# Reading a Minibinder Interface on a Bacterial Peptidase A2 Protein

The binder covers an arginine-rich surface of helices, strands and loops, with exposed leucines and aromatic side chains among the charges. This surface belongs to the target, a bacterial peptidase A2 domain-containing protein.

Target sequence: MSIEFPLRQKRTPFGLVSDPKIPVTIRLLRGDRRYYFLLDTGADFSLAPRRLAHQVGLDWEQLRASQVIGVEQRGVNARVGRLPIRVGPLDFTVRCFFVDALRTPFILGRADFLDHLILHIDPSARRIILDDIP

Starting minibinder, 86 residues: QKKREKEILEALLKIYDALDNRVDSEDGDDVDAKGKKVKLTKSDLKKLRSKVQELYEEAKKNGMNPRLISMAEFLIDMVDELLKEQ

Predicted complex (target, then binder):
Amino acid sequence: MSIEFPLRQKRTPFGLVSDPKIPVTIRLLRGDRRYYFLLDTGADFSLAPRRLAHQVGLDWEQLRASQVIGVEQRGVNARVGRLPIRVGPLDFTVRCFFVDALRTPFILGRADFLDHLILHIDPSARRIILDDIP
Amino acid sequence: QKKREKEILEALLKIYDALDNRVDSEDGDDVDAKGKKVKLTKSDLKKLRSKVQELYEEAKKNGMNPRLISMAEFLIDMVDELLKEQ
Repeated sequence: MSIEFPLRQKRTPFGLVSDPKIPVTIRLLRGDRRYYFLLDTGADFSLAPRRLAHQVGLDWEQLRASQVIGVEQRGVNARVGRLPIRVGPLDFTVRCFFVDALRTPFILGRADFLDHLILHIDPSARRIILDDIP
Repeated sequence: QKKREKEILEALLKIYDALDNRVDSEDGDDVDAKGKKVKLTKSDLKKLRSKVQELYEEAKKNGMNPRLISMAEFLIDMVDELLKEQ
């Protein structure tokens, strides 16, 4: 099975670069909401801000504590939980680090997601293709 | 007390959802935001902070579910950080 998304560009001080973000639907306690997640083959696990853990109904105090290396030369506190997501017509549950900070990038990593598909980033066609989905 | 805990949970979640648009609109990586959003003003944030503080104090006073305490504490921190950004 294949799912396609547009590959958009973002402007940087050094020119345009591809921006491989896809829309991900997440069921919050108050209803579904769409978030754009960066597809990141360099990330072992998915990443989201702590507020999302609260919004989906995870019990923050029960999540397993961990550390993520932060910008201030020390780890930023995070907790690991399971995050159900919808990508196109398909549902996944991914292990996700919820970072204890106001702003955290939304990232889909390898565990429970990219390791189970073929990712095509096609700049000439301006397409992202999630292929060979089981 | 269970009914009131549910009301507080709903109120806190409503504020979390409202803040998503404010935090996301500060992210320079958003490439195709659709739909018009009403950005929360500094005055709106102060009102939200006062409301969360009230709910937090009520939850603590009545020994309510620790999840509500945790949610309210982080929400206050989020609003305070947004207020500093102006």

All structures and binding effects here are a computer model's presumably reasonable guesses, not measurements. Each variant makes one substitution in the binder and is compared with the baseline, the best design so far.

## 1. D29N

Q: What follows from D29N, which neutralizes an aspartate in a binder loop?

A: Predicted binding is about the same, so the baseline stays. Asp29 only grazes target Lys21, and Asn29 lies just as loosely by target Arg34, Tyr35, Tyr36 and Phe106. Neither seems to contribute much in this design.

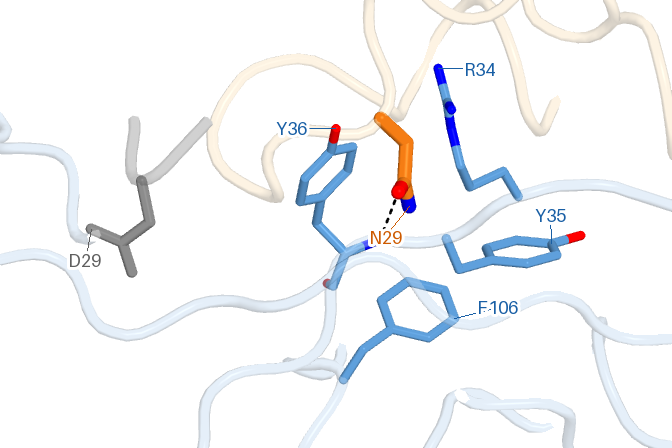
D29N, with the old binder laid onto the new pose, shows the old side chain in gray, the new in orange, and target Arg34, Tyr35, Tyr36 and Phe106 in blue. Each close-up shows one of several predicted models, with close polar atoms joined by dashes; only those that persist from model to model count as bonds in the text.

## 2. D20N

Q: How does the same exchange fare in helix 1, as D20N?

A: This variant is expected to be a far weaker binder and is dropped. Asp20 forms salt bridges with target Arg33 and Arg51 and hydrogen bonds with target Tyr35 and Gln55. The variant cannot be placed reliably on the target, so its contacts are unknown. A negative charge between the arginines probably anchors the interface.

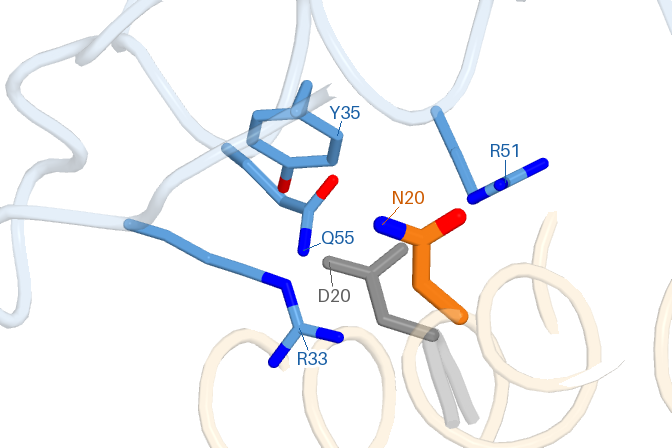
D20N is laid onto the earlier design's pose, beside target Arg33, Tyr35, Arg51 and Gln55.

## 3. S70D

Q: S70D adds a negative charge to helix 3. What is the effect?

A: Expected binding hardly moves, and serine stays. Ser70 hydrogen-bonds to target Arg50 and Glu61. Asp70 forms a salt bridge with the arginine but sits near the glutamate's like charge, so attraction and repulsion may cancel.

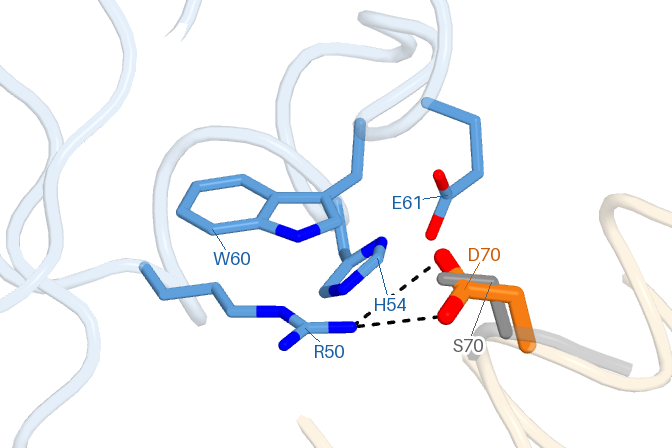
S70D appears with target Arg50, His54, Trp60 and Glu61.

## 4. E85D

Q: What happens when E85D shortens an acidic side chain at the end of helix 3?

A: A weaker binder is expected, so the baseline stands. Both Glu85 and Asp85 form a salt bridge with target Arg103, so that contact alone does not explain the result. Binder Arg22 and Glu26 no longer sit against that arginine, suggesting that the shorter reach alters the local arrangement.

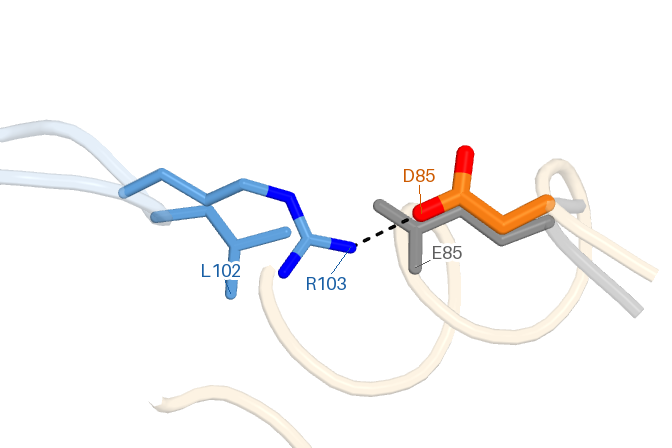
E85D is shown beside target Leu102 and Arg103.

## 5. E85Q

Q: What about E85Q, which keeps the length and removes the charge?

A: It too is expected to be a weaker binder and is set aside. The salt bridge to target Arg103 becomes a hydrogen bond, plausibly a poorer hold. Elsewhere, binder Glu10 loses its packing against target Arg30, and binder Arg67 its hydrogen bond to the backbone of target Gly57.

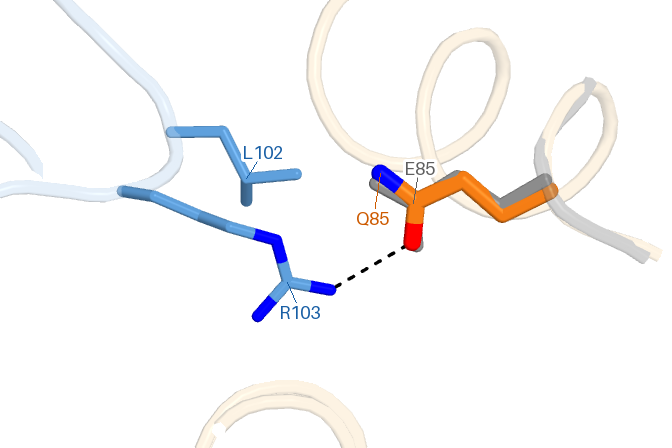
E85Q is drawn with target Leu102 and Arg103.

## 6. N21I

Q: N21I trades an amide in helix 1 for a branched hydrocarbon. How does it compare?

A: The variant is expected to be a stronger binder and becomes the baseline. Asn21 hydrogen-bonds to target Arg33, whereas Ile21 merely brushes it. No new contacts appear elsewhere, leaving the gain unexplained.

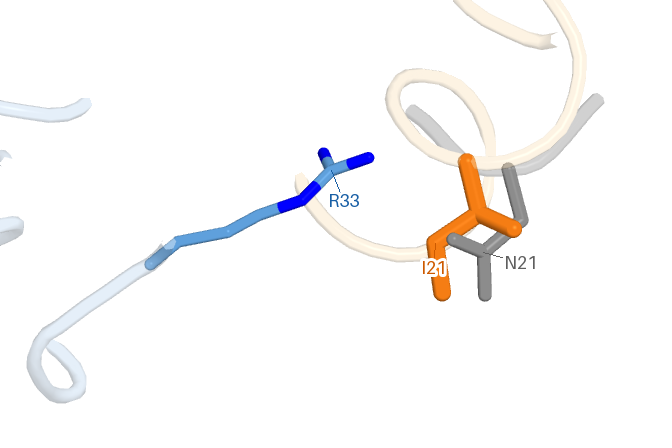
N21I appears next to target Arg33.

## 7. F74H

Q: With Ile21 in place, what does F74H, a smaller and more polar ring in helix 3, do?

A: A stronger binder is expected, and His74 joins Ile21 in the baseline. Both rings rest against target Arg50 and Arg51. Elsewhere, binder Tyr16 gains a hydrogen bond to target His54, and binder Glu26 a salt bridge with target Arg103. Histidine may let the helices settle better on this polar surface.

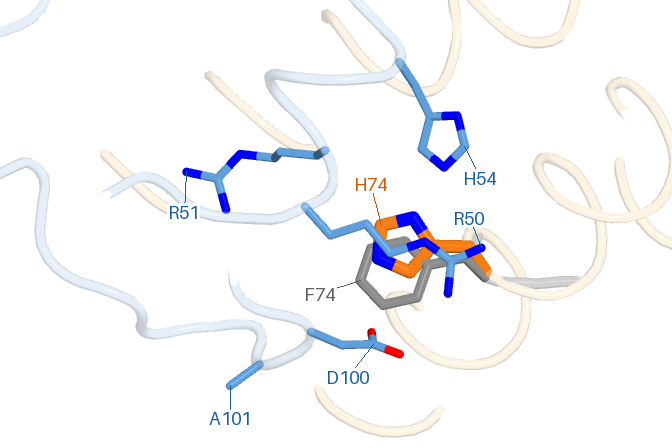
F74H is shown among target Arg50, Arg51, His54, Asp100 and Ala101.

## 8. R67Q

Q: What comes of removing a positive charge from helix 3 with R67Q?

A: The variant is expected to bind about as well and is not kept. Arg67 lies against target Gly57, and Gln67 against target Asp59. Target His54 gains contact with binder His74 but loses its hydrogen bond to binder Tyr16, apparently an even trade.

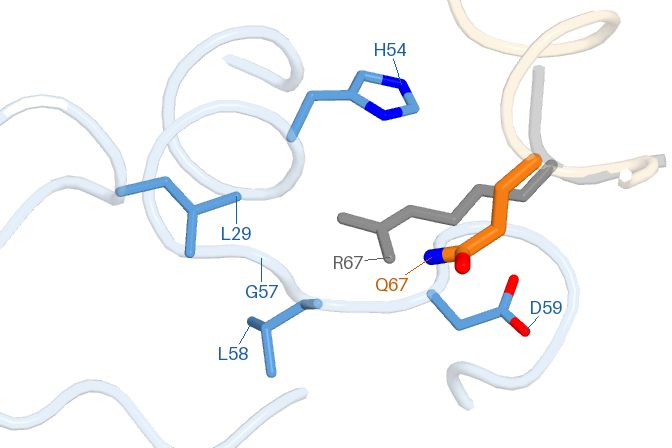
R67Q appears with target Leu29, His54, Gly57, Leu58 and Asp59.

## 9. S70N

Q: How does a neutral amide, S70N, suit helix 3?

A: No real change in binding is predicted, so Ser70 remains. Asn70 still hydrogen-bonds to target Arg50 and touches target Glu61, but lacks serine's hydrogen bond to that glutamate and the backbone bond with the arginine. The position seems to accept several small polar side chains.

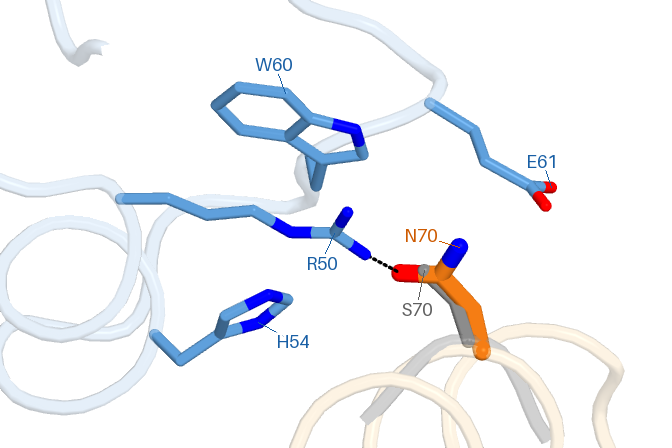
S70N is drawn beside target Arg50, His54, Trp60 and Glu61.

## 10. M71S

Q: M71S makes a long, nonpolar side chain in helix 3 short and polar. What results?

A: An equally strong binder is expected, roughly speaking, and methionine stays. Met71 leans on target His54, while Ser71 hydrogen-bonds to it. Binder Arg67 also regains its bond to the backbone of target Gly57. These polar contacts may offset the lost packing.

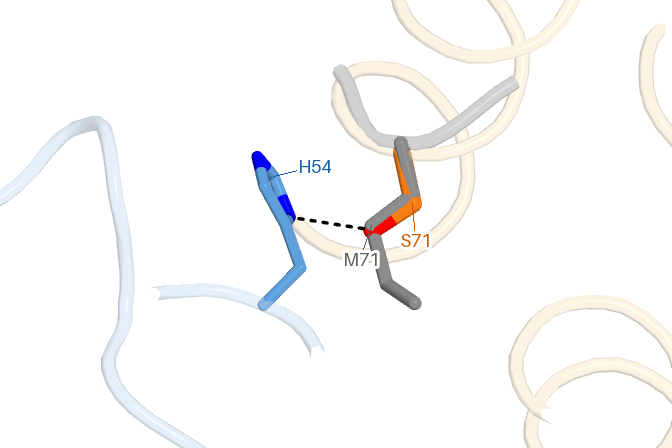
M71S is shown with target His54.

## 11. V23T

Q: What does V23T do by putting a hydroxyl in place of a methyl in helix 1?

A: Predicted binding stays about level, and valine is retained. Val23 nestles against target Arg51 and Leu102, whereas Thr23 only skims target Arg103. Some polar contacts also disappear, including that between binder Asp20 and target Gln55. The contacts do not show why these losses are tolerated.

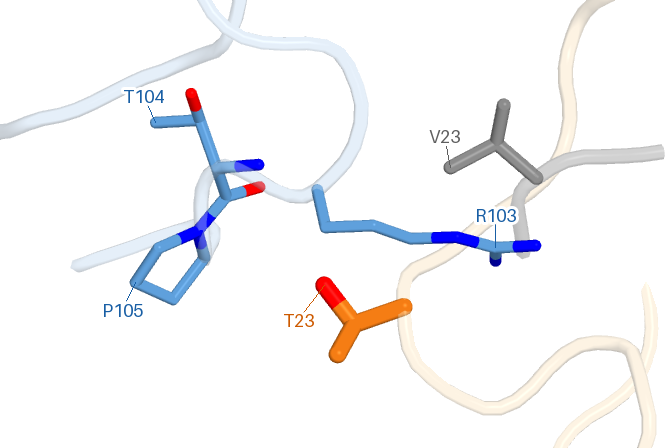
V23T, with the old binder laid onto the new pose, appears near target Arg103, Thr104 and Pro105.

## 12. E10D

Q: E10D shortens an acid early in helix 1. How does the design respond?

A: It is expected to be a comparable binder, leaving the baseline unchanged. Glu10 forms a salt bridge with target Arg30, which Asp10 scarcely reaches. The bridge may be dispensable because binder Asp17 also pairs with that arginine.

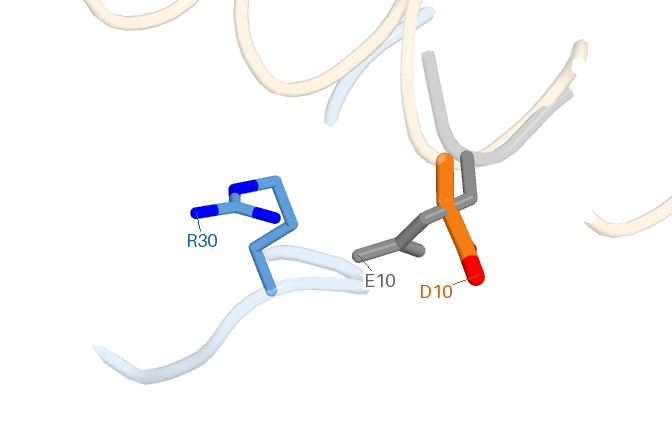
E10D is drawn next to target Arg30.

## 13. D24S

Q: What is the effect of D24S, which swaps an acid in helix 1 for a small alcohol?

A: This variant is expected to be a stronger binder, and Ser24 is carried forward. In the baseline, Asp24 forms salt bridges with target Arg33 and Arg51; Ser24 has just a hydrogen bond to the latter. However, binder Asp29 gains a salt bridge with target Lys21, a backbone-to-backbone hydrogen bond with target Tyr36, and packing against target Phe106. Serine may allow the neighboring binder loop to dock along the target's strands.

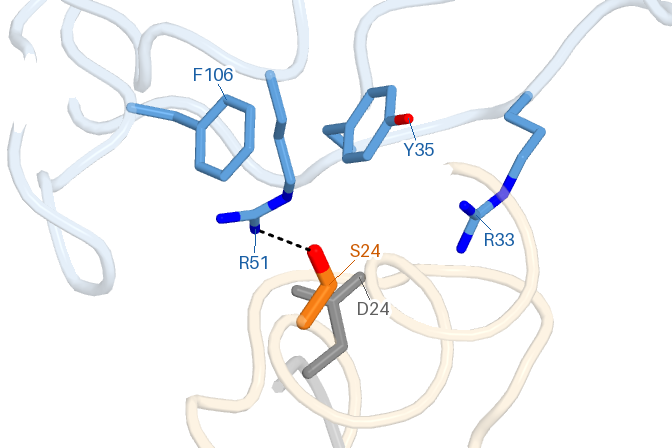
D24S appears among target Arg33, Tyr35, Arg51 and Phe106.

## 14. E85N

Q: On this baseline, how does E85N, a short amide at the end of helix 3, fare?

A: The expectation is a weaker binder, so Glu85 stays. Its salt bridge with target Arg103 vanishes, and Asn85 finds no lasting partner. The binder loop loosens too: Asp29 loses target Tyr36 and Phe106, and Asp30 its bridge to target Arg33. Together, the variants at position 85 suggest that both length and charge matter.

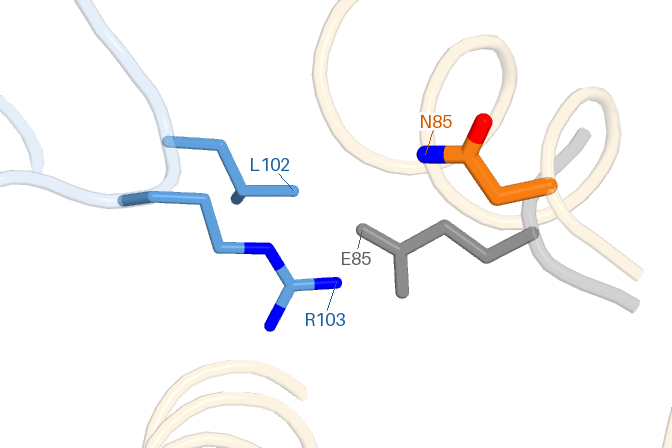
E85N is shown near target Leu102 and Arg103.

## 15. Y16L

Q: Y16L replaces an aromatic side chain in helix 1 with an aliphatic one. What follows?

A: Similar binding is expected, and tyrosine is kept. Leu16 covers the same target residues as Tyr16, namely Arg51, His54 and Gln55, while binder His74 gains a hydrogen bond to the backbone of target Arg51. Bulk seems to count for more here than the ring itself.

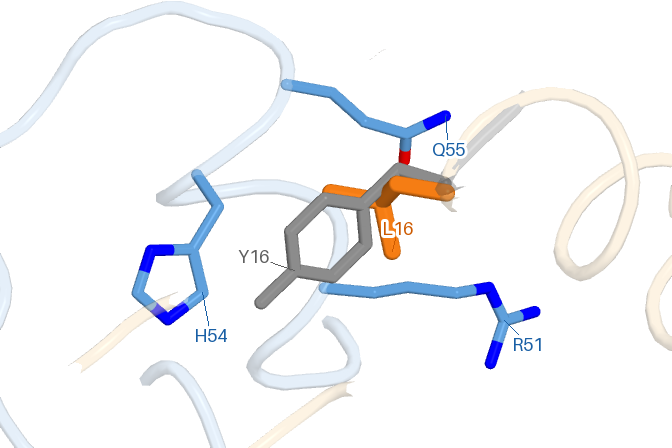
Y16L is drawn with target Arg51, His54 and Gln55.

## 16. D30L

Q: What happens when D30L makes an acidic loop position hydrophobic?

A: The variant is expected to be neither clearly stronger nor weaker, so the baseline holds. Asp30 forms a salt bridge with target Arg33, while Leu30 lies against that arginine and target Tyr35. Binder Asp17 and Ile21 also engage the arginine, perhaps compensating for the lost bridge and for hydrogen bonds lost elsewhere.

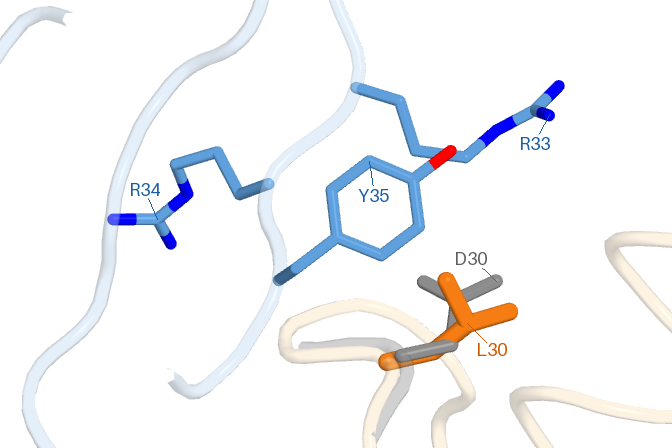
D30L appears beside target Arg33, Arg34 and Tyr35.

## The resulting design

The best design carries N21I, F74H and D24S. It is expected to be a far stronger binder than the starting design, and its interface is modelled with confidence.

Final sequence: QKKREKEILEALLKIYDALDIRVSSEDGDDVDAKGKKVKLTKSDLKKLRSKVQELYEEAKKNGMNPRLISMAEHLIDMVDELLKEQ

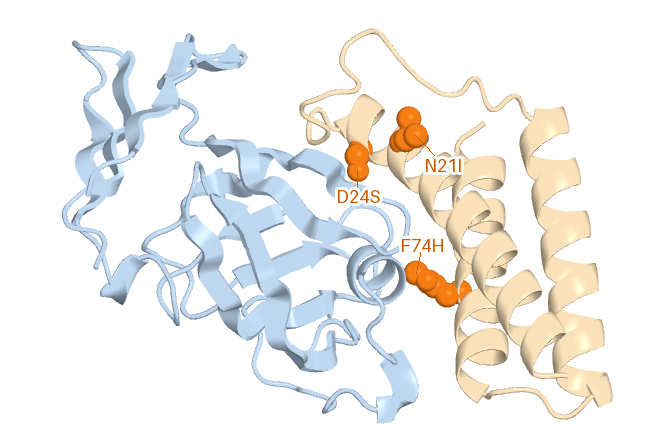
The whole final complex shows the target in pale blue, the binder in pale orange, and the side chains that differ from the start as orange spheres.

## What this target wants

The predictions favor well-placed acids facing the target's arginines. The clearest cases are binder Asp20, between target Arg33 and Arg51, and binder Glu85, reaching target Arg103. Binder Asp17 pairs with target Arg30, and binder Leu13, Met78 and Leu82 supply nonpolar packing, although these positions are untested.

More negative charge is not always favored. In the binder, the predictions prefer a small, neutral serine at 24, accompanied by closer loop contact with the target's strands. They also prefer histidine to phenylalanine at 74, and isoleucine to asparagine at 21. Binder positions 10, 16, 23, 30, 67, 70 and 71 tolerate the substitutions tried, while the tolerance at 29 is seen only before that residue docks.

The changes to avoid, by these predictions, are neutralizing binder Asp20 and either shortening or neutralizing binder Glu85.